Designing an antibody Fv against an Lrp/AsnC family regulator

How does an antibody grip a surface crowded with charge? This site, on an Lrp/AsnC family transcriptional regulator from Tateyamaria sp., mixes many acidic side chains with a few basic and hydrophobic ones. Covering polar groups strips away their water, so a binder must offer them other partners while fitting the nonpolar surface between them.

Target sequence: MSTCVFIQIRCRPGTTYKVAEEITLREIHSELYSTSGAYDLLMKLYVPADQDVGKFINEHLLDIDGIERSMTTMTFKVF

Starting Fv: VH: EVKLQESGGGLVQPGGSLKLSCATSGFSIDEFLMYWVRQTPEKRLEWVAYITIYEGRTYYPDTVKGRFTISRDNAKNTLYLQMSRLKSEDTAMYYCARYDLKTREDYWGQGTTVTVSS VL: DIVLTQSPSSLSASLGDTITITCHASQNIYFVLSWYQQKPGNIPKLLIYKASNLQTGVPSRFSGSGSGTGFTLTISSLQPEDIATYYCQQSNKLPPTFGGGTKLEIK

Modelled complex:
Amino acid sequence: MSTCVFIQIRCRPGTTYKVAEEITLREIHSELYSTSGAYDLLMKLYVPADQDVGKFINEHLLDIDGIERSMTTMTFKVF
Amino acid sequence: EVKLQESGGGLVQPGGSLKLSCATSGFSIDEFLMYWVRQTPEKRLEWVAYITIYEGRTYYPDTVKGRFTISRDNAKNTLYLQMSRLKSEDTAMYYCARYDLKTREDYWGQGTTVTVSS
Amino acid sequence: DIVLTQSPSSLSASLGDTITITCHASQNIYFVLSWYQQKPGNIPKLLIYKASNLQTGVPSRFSGSGSGTGFTLTISSLQPEDIATYYCQQSNKLPPTFGGGTKLEIK
Repeated sequence: MSTCVFIQIRCRPGTTYKVAEEITLREIHSELYSTSGAYDLLMKLYVPADQDVGKFINEHLLDIDGIERSMTTMTFKVF
Repeated sequence: EVKLQESGGGLVQPGGSLKLSCATSGFSIDEFLMYWVRQTPEKRLEWVAYITIYEGRTYYPDTVKGRFTISRDNAKNTLYLQMSRLKSEDTAMYYCARYDLKTREDYWGQGTTVTVSS
Repeated sequence: DIVLTQSPSSLSASLGDTITITCHASQNIYFVLSWYQQKPGNIPKLLIYKASNLQTGVPSRFSGSGSGTGFTLTISSLQPEDIATYYCQQSNKLPPTFGGGTKLEIK
């Protein structure tokens, strides 16, 4: 039915909370965390199997001011 | 207890101005997404303004952009909607609201009526 | 702005019936659709979010389905307290927009 997807997001310095808020306004995430390390945010979401995940990401993340890069991890099986 | 109370509605002529107030208690308005939504006499619902937590960014649909201004006074825990150049199509019940994106719970006030007519 | 078109605009049904209300989006909104219930004299209350998830405290006789541009709210075993107007709402693209509403009456 739905594919679980994880997206790590790197933000320009000083923009992480603004980016998180813009994501939450779109209500697309299941969970959203601030993180340490190479990325600033970790998002978990479920995309219906009949929808294009790449197009979904482009339409929701590319126009958010403050995002420098993202890394999408598709999942295949839950144990 | 979360409470929101709108005031400042009334009858106004086309082209006029009005400032709505929303007194809140039970939470700090600078910690939540705050917005105004209206319901027309035909029962249509429209978002008309909201203000974000971070940087106080404001958003408006094209129908009110340039005419309405949302603002907040954190010390008074009060949200405002300044309306100008009012039109008959702005006639509605105006609600202030708090949205919690984590729980998806809306808290609305009971509304204040704005009537724009000659 | 994204236009949501609800069908039907009004509906009359009997207690115990199962009914459906549809919502069509003018462009792909994926799964980002909510359903609200507004009982007479009250403010709207959220029933369904992300197309199919029940909000806390909502009876299981309410269900939602759909993705992309077509969405359905189903109410089974209609009860007297289900008299209300039902609205779909999208937040996929800002600004959020509402459907025109569906008024449900029980005869």

All structures and binding outcomes here are computational predictions, and none comes from an assay. Numbering is sequential along each chain rather than by an antibody scheme. Binder residues are marked VH or VL, and unmarked residues belong to the target. Each mutant is made from, and compared with, the best design so far, called the working design.

1. VL Val32 in CDR-L1 grazes Arg26, Glu27 and Ile28, while VL Leu94 in CDR-L3 grazes Glu22, Leu25 and Arg26. Does a mutant with VL p.Val32Thr and p.Leu94Gln outperform the starting design? Result: No, predicted binding is on par, and neither replacement is kept. Both new side chains still only brush the target, so their polar groups apparently find no useful partner.

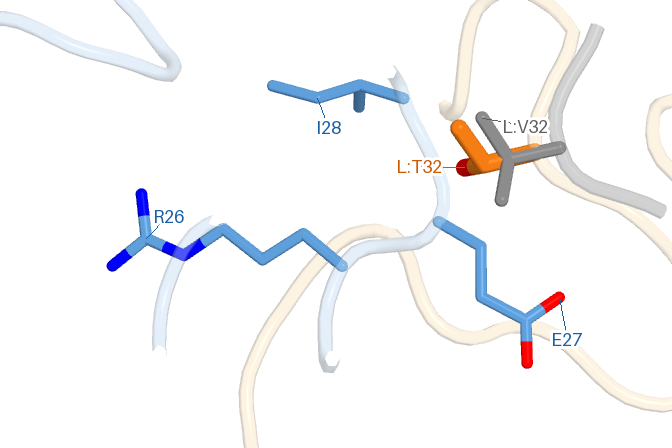
VL p.Val32Thr beside Arg26, Glu27 and Ile28, with the old side chain gray, the new one orange and target residues blue. Each close-up shows one of several predicted models, with close polar atoms joined by dashes; only those that persist from model to model count as bonds in the text.

2. VH Arg57 in CDR-H2 lies against Lys18 and forms salt bridges with Glu21 and Glu22. What does VH p.Arg57Glu do to affinity, together with VL p.Val32Trp and p.Leu94Ile at the two lightly touching positions? Result: Predicted affinity falls sharply. No reliable pose emerges. Repulsion between carboxylates and crowding by tryptophan are both plausible, but cannot be separated.

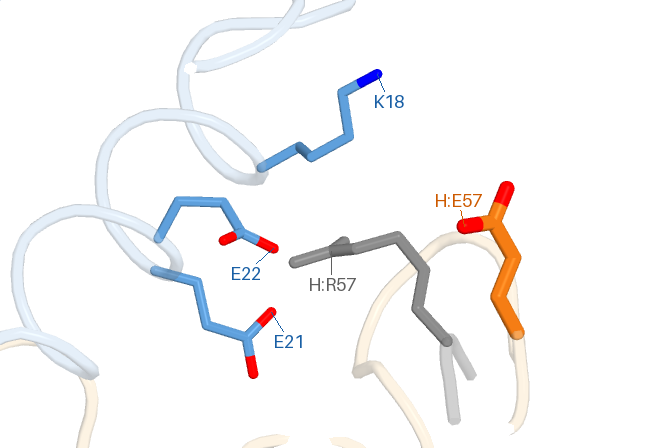
VH p.Arg57Glu laid onto the earlier design's pose, near Lys18, Glu21 and Glu22.

3. VL Ser91 in CDR-L3 scarcely reaches Leu25, Arg26 and Glu27. Would VL p.Ser91Thr disrupt binding? Result: No, it enhances predicted binding and enters the working design. The threonine rests against Arg26 and hydrogen-bonds to its backbone, while VL Val32 settles onto Ile28 and VL Leu94 onto Arg26. The added methyl group probably fills space and helps aim the hydroxyl.

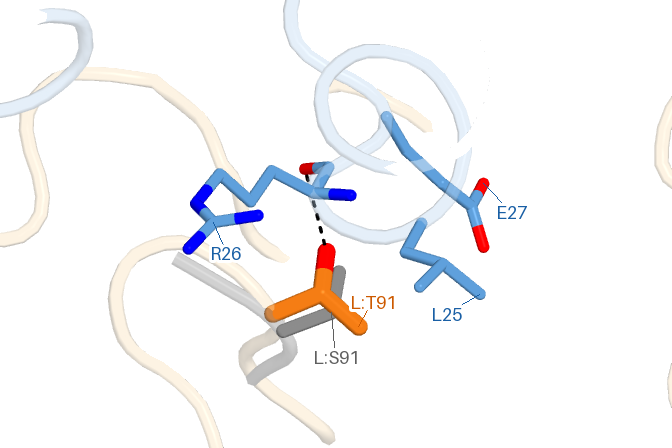
VL p.Ser91Thr beside Leu25, Arg26 and Glu27.

4. VH Tyr99 in CDR-H3 hydrogen-bonds to Glu27, and VL Thr91 holds the Arg26 backbone. Does combining VH p.Tyr99Arg with VL p.Thr91Asn beat the working design? Result: No, it is predicted to underperform. Both new residues engage Glu27, arginine by a salt bridge and asparagine by a hydrogen bond. The backbone bond and the neighboring packing on Arg26 and Ile28 disappear, which may outweigh those gains.

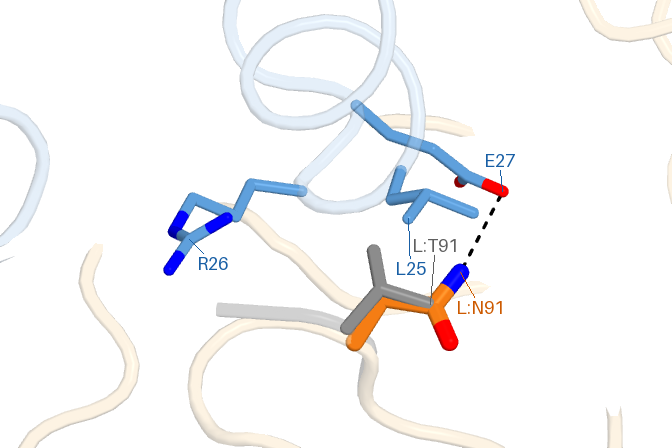
VL p.Thr91Asn beside Leu25, Arg26 and Glu27.

5. VH Asp30 in CDR-H1 has no lasting target contact, VL Val32 touches Ile28, and VL Leu94 touches Leu25 and Arg26. What do VH p.Asp30Ser, VL p.Val32Gln and VL p.Leu94Pro do to affinity? Result: They raise predicted affinity, and all are carried forward. The glutamine hydrogen-bonds to His60 and the Arg26 backbone and lies against Phe56. The proline keeps contact with Arg26, though VH Tyr99 loses its bond to Glu27. An amide long enough to link two parts of the site is a likely contributor, but this mutant does not isolate it.

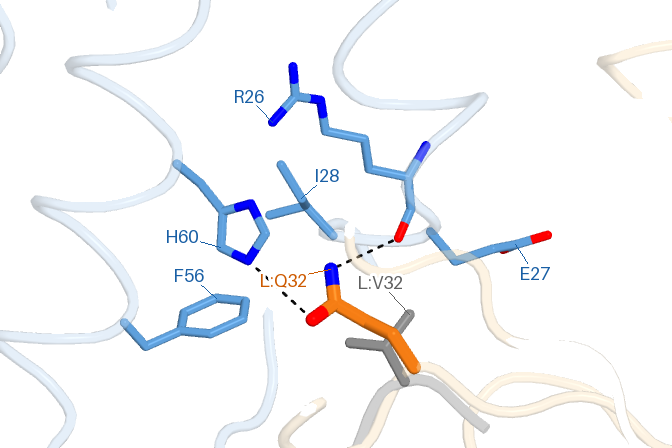
VL p.Val32Gln among Arg26, Glu27, Ile28, Phe56 and His60.

6. VH Glu55 in CDR-H2 forms a salt bridge with Lys18. VL Tyr30 in CDR-L1 contacts Gln51 and Phe56 and hydrogen-bonds to Glu59, while VL Asn92 skims Arg26 and His60. Would VH p.Glu55Asp with VL p.Tyr30Met and p.Asn92His disrupt binding? Result: Yes, modelled binding weakens. Methionine meets Val47, Gln51 and Phe56, and histidine meets His60, but the Glu59 bond is gone. The shorter aspartate loses the salt bridge and sits near Glu21, where repulsion may add to the cost.

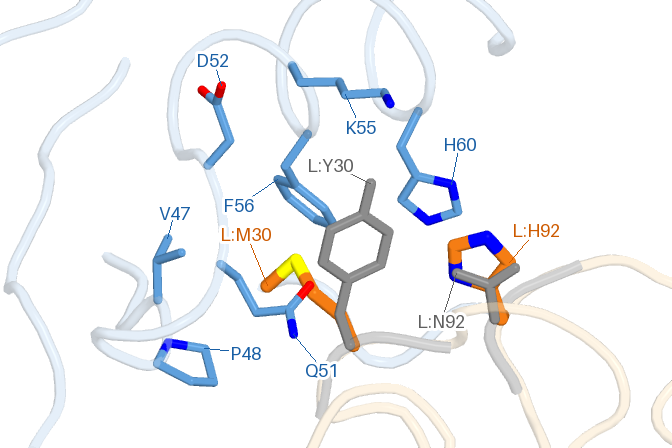
VL p.Tyr30Met and p.Asn92His near Val47, Gln51, Phe56 and His60.

7. VL Gln32 and VL Thr91 both bond to the Arg26 backbone, while VL Ser52 in CDR-L2 has no stable contact. Does a mutant with VL p.Gln32Val, p.Ser52Asp and p.Thr91Ser outperform the working design? Result: No, its predicted binding is far weaker. Valine and serine contact Glu27 instead, and aspartate finds no partner. VH Arg104 also loses a salt bridge to Glu27. A new one between VL Lys93 and Glu59 seems a poor exchange for that and the backbone bonds.

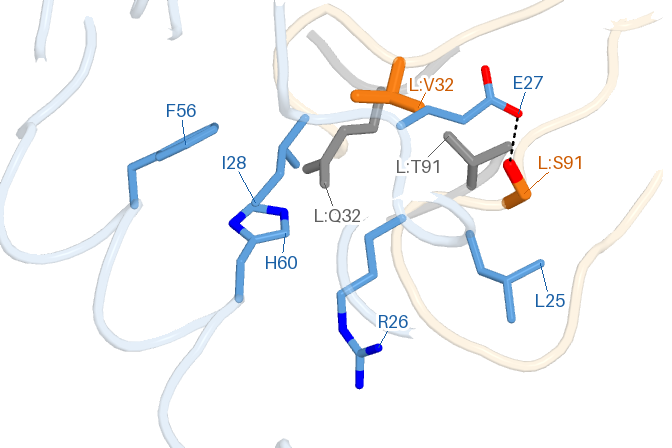
VL p.Gln32Val and p.Thr91Ser near Arg26, Glu27, Phe56 and His60.

8. In CDR-H2, VH Tyr50 brushes Leu25, VH Tyr54 covers Tyr17, Lys18 and Glu21, and VH Glu55 pairs with Lys18. What do VH p.Tyr50Lys, p.Tyr54Phe and p.Glu55Asp do to affinity? Result: They greatly lower computed affinity. Lysine lies along Leu25, and phenylalanine keeps the main-chain bond to Glu21 but leaves Tyr17 and Lys18. Aspartate again trades a salt bridge for a place near Glu21, suggesting that both packing and charge fit this helix less well.

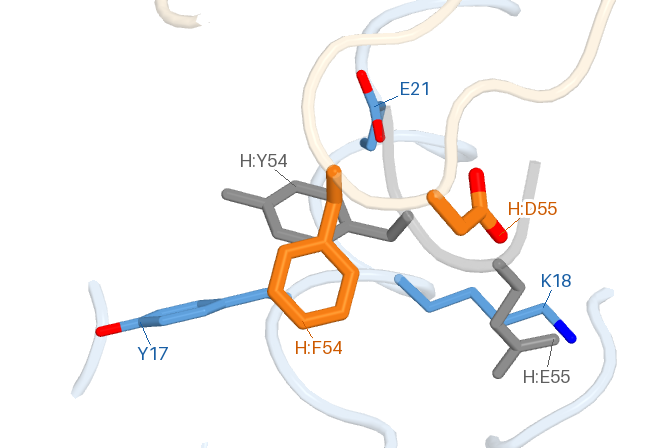
VH p.Tyr54Phe and p.Glu55Asp beside Tyr17, Lys18 and Glu21.

9. VL Tyr30 bonds to Glu59, while VL Lys50 in CDR-L2 rests on Glu27 and bonds to the His29 backbone. Would VL p.Tyr30Phe and p.Lys50Val disrupt binding? Result: Yes, predicted binding suffers severely. Phenylalanine contacts Lys55, Phe56 and His60, and valine hardly reaches Glu27 or Tyr46. Neither side chain can donate a hydrogen bond, a likely handicap on this polar surface.

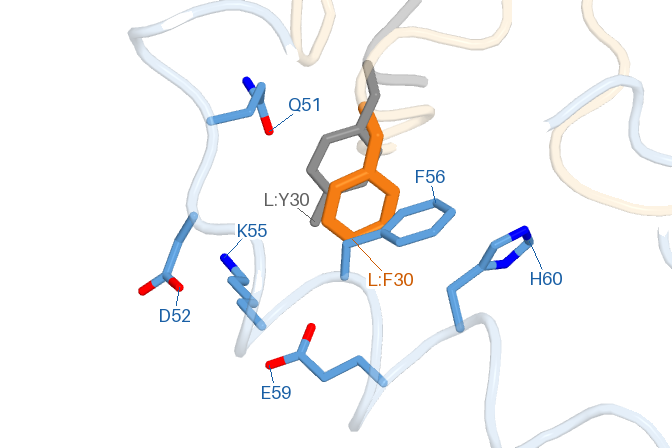
VL p.Tyr30Phe near Gln51, Lys55, Phe56, Glu59 and His60.

10. VH Arg104 in CDR-H3 forms a salt bridge with Glu27. Does VH p.Arg104Thr improve on the working design? Result: No, it is predicted to underperform. Threonine makes no lasting contact, and VL Gln32 slips off Phe56. As the only replacement, it suggests that a long, positive side chain is useful beside Glu27.

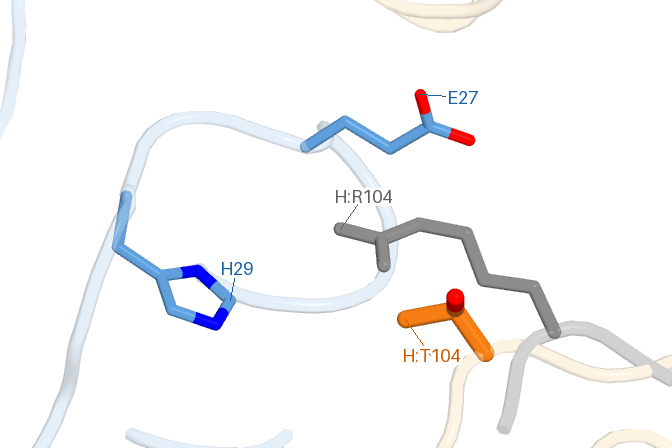
VH p.Arg104Thr with Glu27 and His29.

11. VH Ile53 touches Glu21 and bonds to it through the main chain, VH Arg57 pairs with Glu21 and Glu22, and VH Arg104 pairs with Glu27. What do VH p.Ile53Lys, p.Arg57His and p.Arg104Asn do to affinity? Result: They lower predicted affinity. Lysine preserves the main-chain bond, histidine touches only Lys18, and asparagine grazes Thr24. VH Tyr54 and VH Glu55 also let go of Lys18. Losing the Glu27 salt bridge could explain the decline alone, so the other replacements are hard to judge.

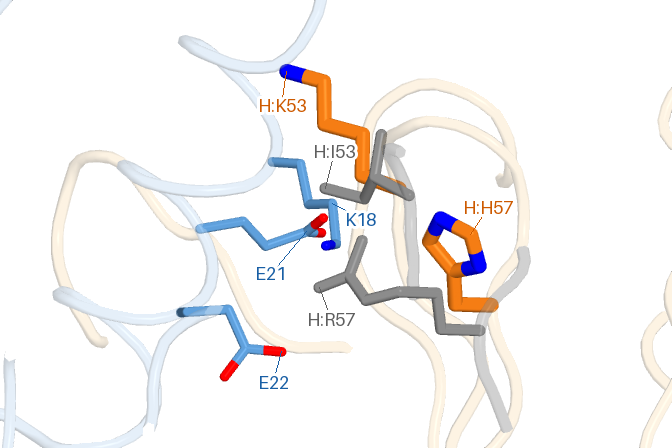
VH p.Arg57His and p.Ile53Lys beside Lys18, Glu21 and Glu22.

12. VL Gln32 links Arg26, Phe56 and His60, whereas VH Lys102 and VL Asn53 have no regular target partners. Would VH p.Lys102Arg with VL p.Gln32Leu and p.Asn53Thr disrupt binding? Result: Yes, modelled binding is much weaker. Leucine fits against Ile28 and His60, and the other two remain unengaged. Because leucine is close to glutamine in size, the missing amide hydrogen bonds are the likeliest cause.

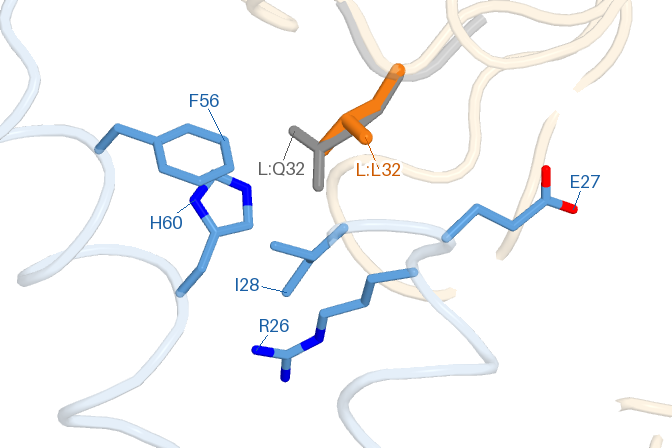
VL p.Gln32Leu among Arg26, Ile28, Phe56 and His60.

13. VL Asn28 bonds to Gln51, VL Tyr30 bonds to Glu59, and framework residue VL Tyr49 just reaches Glu27. Does a mutant with VL p.Asn28Ser, p.Tyr30Phe and p.Tyr49Arg outperform the working design? Result: No, its predicted binding is weaker. Arginine gains a salt bridge to Glu27, and phenylalanine contacts Gln51, Lys55, Phe56 and His60. These gains apparently fail to repay the lost hydrogen bonds to Gln51 and Glu59.

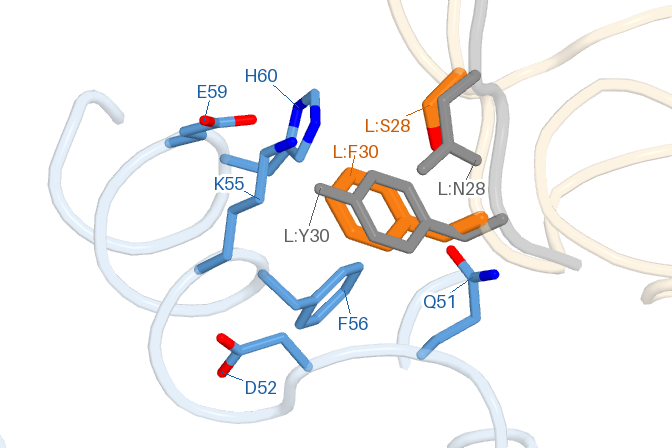
VL p.Tyr30Phe and p.Asn28Ser near Gln51, Phe56, Glu59 and His60.

14. VH Leu101 in CDR-H3 lies across Glu21, Thr24 and Leu25, while VL Gln32 and VL Thr91 hold the Arg26 backbone. What do VH p.Leu101Phe, VL p.Gln32Ala and VL p.Thr91Asn do to affinity? Result: Computed affinity drops steeply. Phenylalanine keeps the leucine's partners, but alanine only skims Arg26 and Ile28, and asparagine rests on Glu27. Both backbone bonds vanish and VL Phe31 leaves Ile28 and Phe56, which points toward the VL replacements.

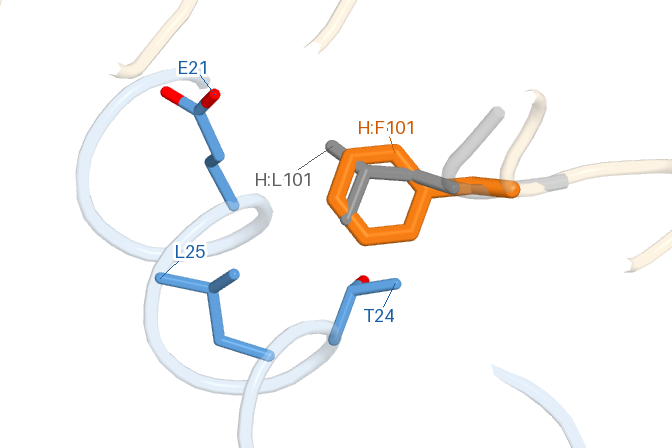
VH p.Leu101Phe beside Glu21, Thr24 and Leu25.

15. VH Tyr54 covers Tyr17, Lys18 and Glu21, and VH Leu101 continues along the helix to Thr24 and Leu25. Would VH p.Tyr54Leu and p.Leu101Ile disrupt binding? Result: Yes, the predicted loss is large. The new leucine retains Tyr17 and Glu21 but not Lys18, and isoleucine holds only Thr24. Salt bridges to Lys18 and Glu21 break, and VH Arg57 approaches the like-charged Lys18. The altered shapes may unsettle how VH sits on the helix.

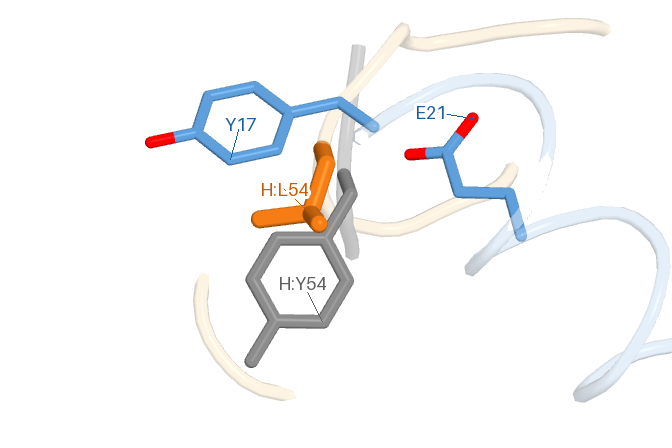
VH p.Tyr54Leu beside Tyr17 and Glu21, with the old binder laid onto the new pose.

16. In CDR-H2, VH Gly56 has no persistent contact, while VH Arg57 touches Lys18 and pairs with Glu21 and Glu22. Does combining VH p.Gly56Ala and p.Arg57Pro beat the working design? Result: Yes, it is predicted to bind better, and both replacements are kept. Alanine takes over contact with Lys18 from VH Tyr54 and VH Glu55, proline grazes Glu22 and Asp65, and VH Thr52 gains a hydrogen bond to Glu21. With the arginine's salt bridges gone, contacts alone do not explain the gain. Both replacements restrict backbone motion and may steady the loop.

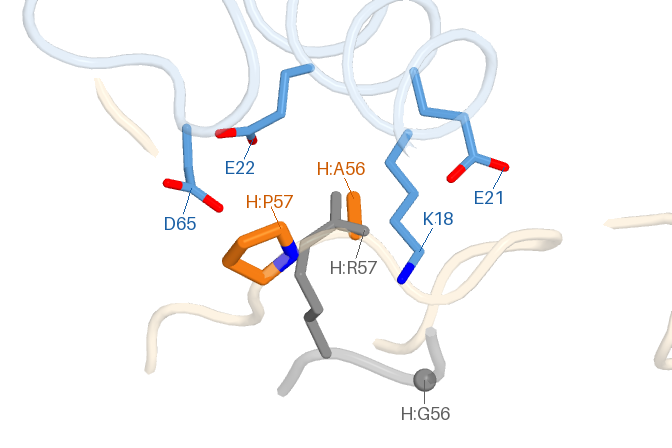
VH p.Arg57Pro and p.Gly56Ala near Lys18, Glu21, Glu22 and Asp65.

17. VH Tyr54 touches Tyr17 and bonds through its main chain to Glu21, VH Tyr99 brushes Glu27, and VL Gln32 bonds to Arg26 and His60. What do VH p.Tyr54Pro, VH p.Tyr99Leu and VL p.Gln32Phe do to affinity? Result: They sharply lower predicted affinity. There is no trustworthy pose to inspect. Proline lacks a backbone NH and phenylalanine lacks a side-chain amide, so both chains may lose hydrogen bonds.

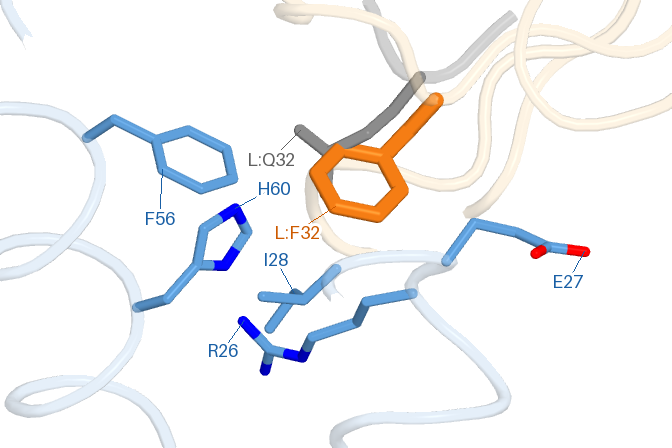
VL p.Gln32Phe laid onto the earlier design's pose, near Arg26, Ile28, Phe56 and His60.

18. VH Tyr99 lightly touches Glu27, while VL Tyr30 lies against Gln51 and Phe56 and bonds to Glu59. Would VH p.Tyr99Trp and VL p.Tyr30Arg disrupt binding? Result: Yes, predicted binding is far poorer. The pose is too uncertain to assign contacts. Tryptophan may be too bulky, or arginine a poor substitute for the ring against Phe56.

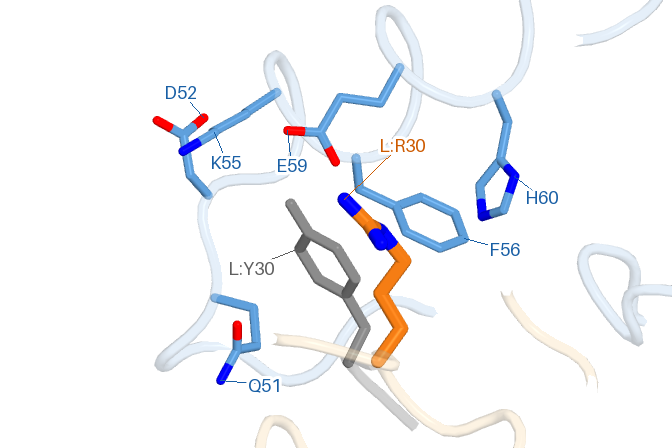
VL p.Tyr30Arg laid onto the earlier design's pose, near Gln51, Lys55, Phe56 and Glu59.

The best design overall is mutant 16, which has a confidently modelled interface and is predicted to bind far better than the start. It carries VH p.Asp30Ser, p.Gly56Ala and p.Arg57Pro, with VL p.Val32Gln, p.Ser91Thr and p.Leu94Pro.

Final Fv: VH: EVKLQESGGGLVQPGGSLKLSCATSGFSISEFLMYWVRQTPEKRLEWVAYITIYEAPTYYPDTVKGRFTISRDNAKNTLYLQMSRLKSEDTAMYYCARYDLKTREDYWGQGTTVTVSS VL: DIVLTQSPSSLSASLGDTITITCHASQNIYFQLSWYQQKPGNIPKLLIYKASNLQTGVPSRFSGSGSGTGFTLTISSLQPEDIATYYCQQTNKPPPTFGGGTKLEIK

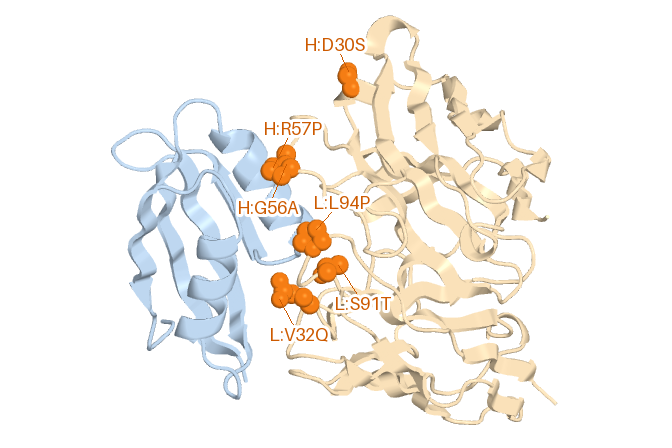
The whole final complex, with the target pale blue, the binder pale orange and side chains that differ from the start as orange spheres.

What, then, does this target want? At the center, the predictions favor neutral polar side chains that reach the Arg26 backbone: VL Thr91, whose benefit is seen alone, and VL Gln32, which also reaches Phe56 and His60. Around them, they favor a positive VH Arg104 beside Glu27, and hydrogen-bond donors at VL Tyr30 for Glu59 and VL Lys50 for the His29 backbone. Aromatic VL Phe31, never varied, covers the hydrophobic patch of Ile28, Val47, Pro48 and Phe56.

Along the helix bearing Glu21, the predictions favor hydrogen bonds from VH Thr52 and the CDR-H2 main chain, with VH Tyr54 against Tyr17 and VH Leu101 against Thr24. The compact pair VH Ala56 and VH Pro57 is preferred even at the price of salt bridges.

The predictions discourage hydrophobic replacements for VL Gln32, loss of the VL Tyr30 ring or hydroxyl, and carboxylates placed close to Glu21. These warnings rest on mutants with several replacements, so each is a recurring pattern whose individual cost remains uncertain.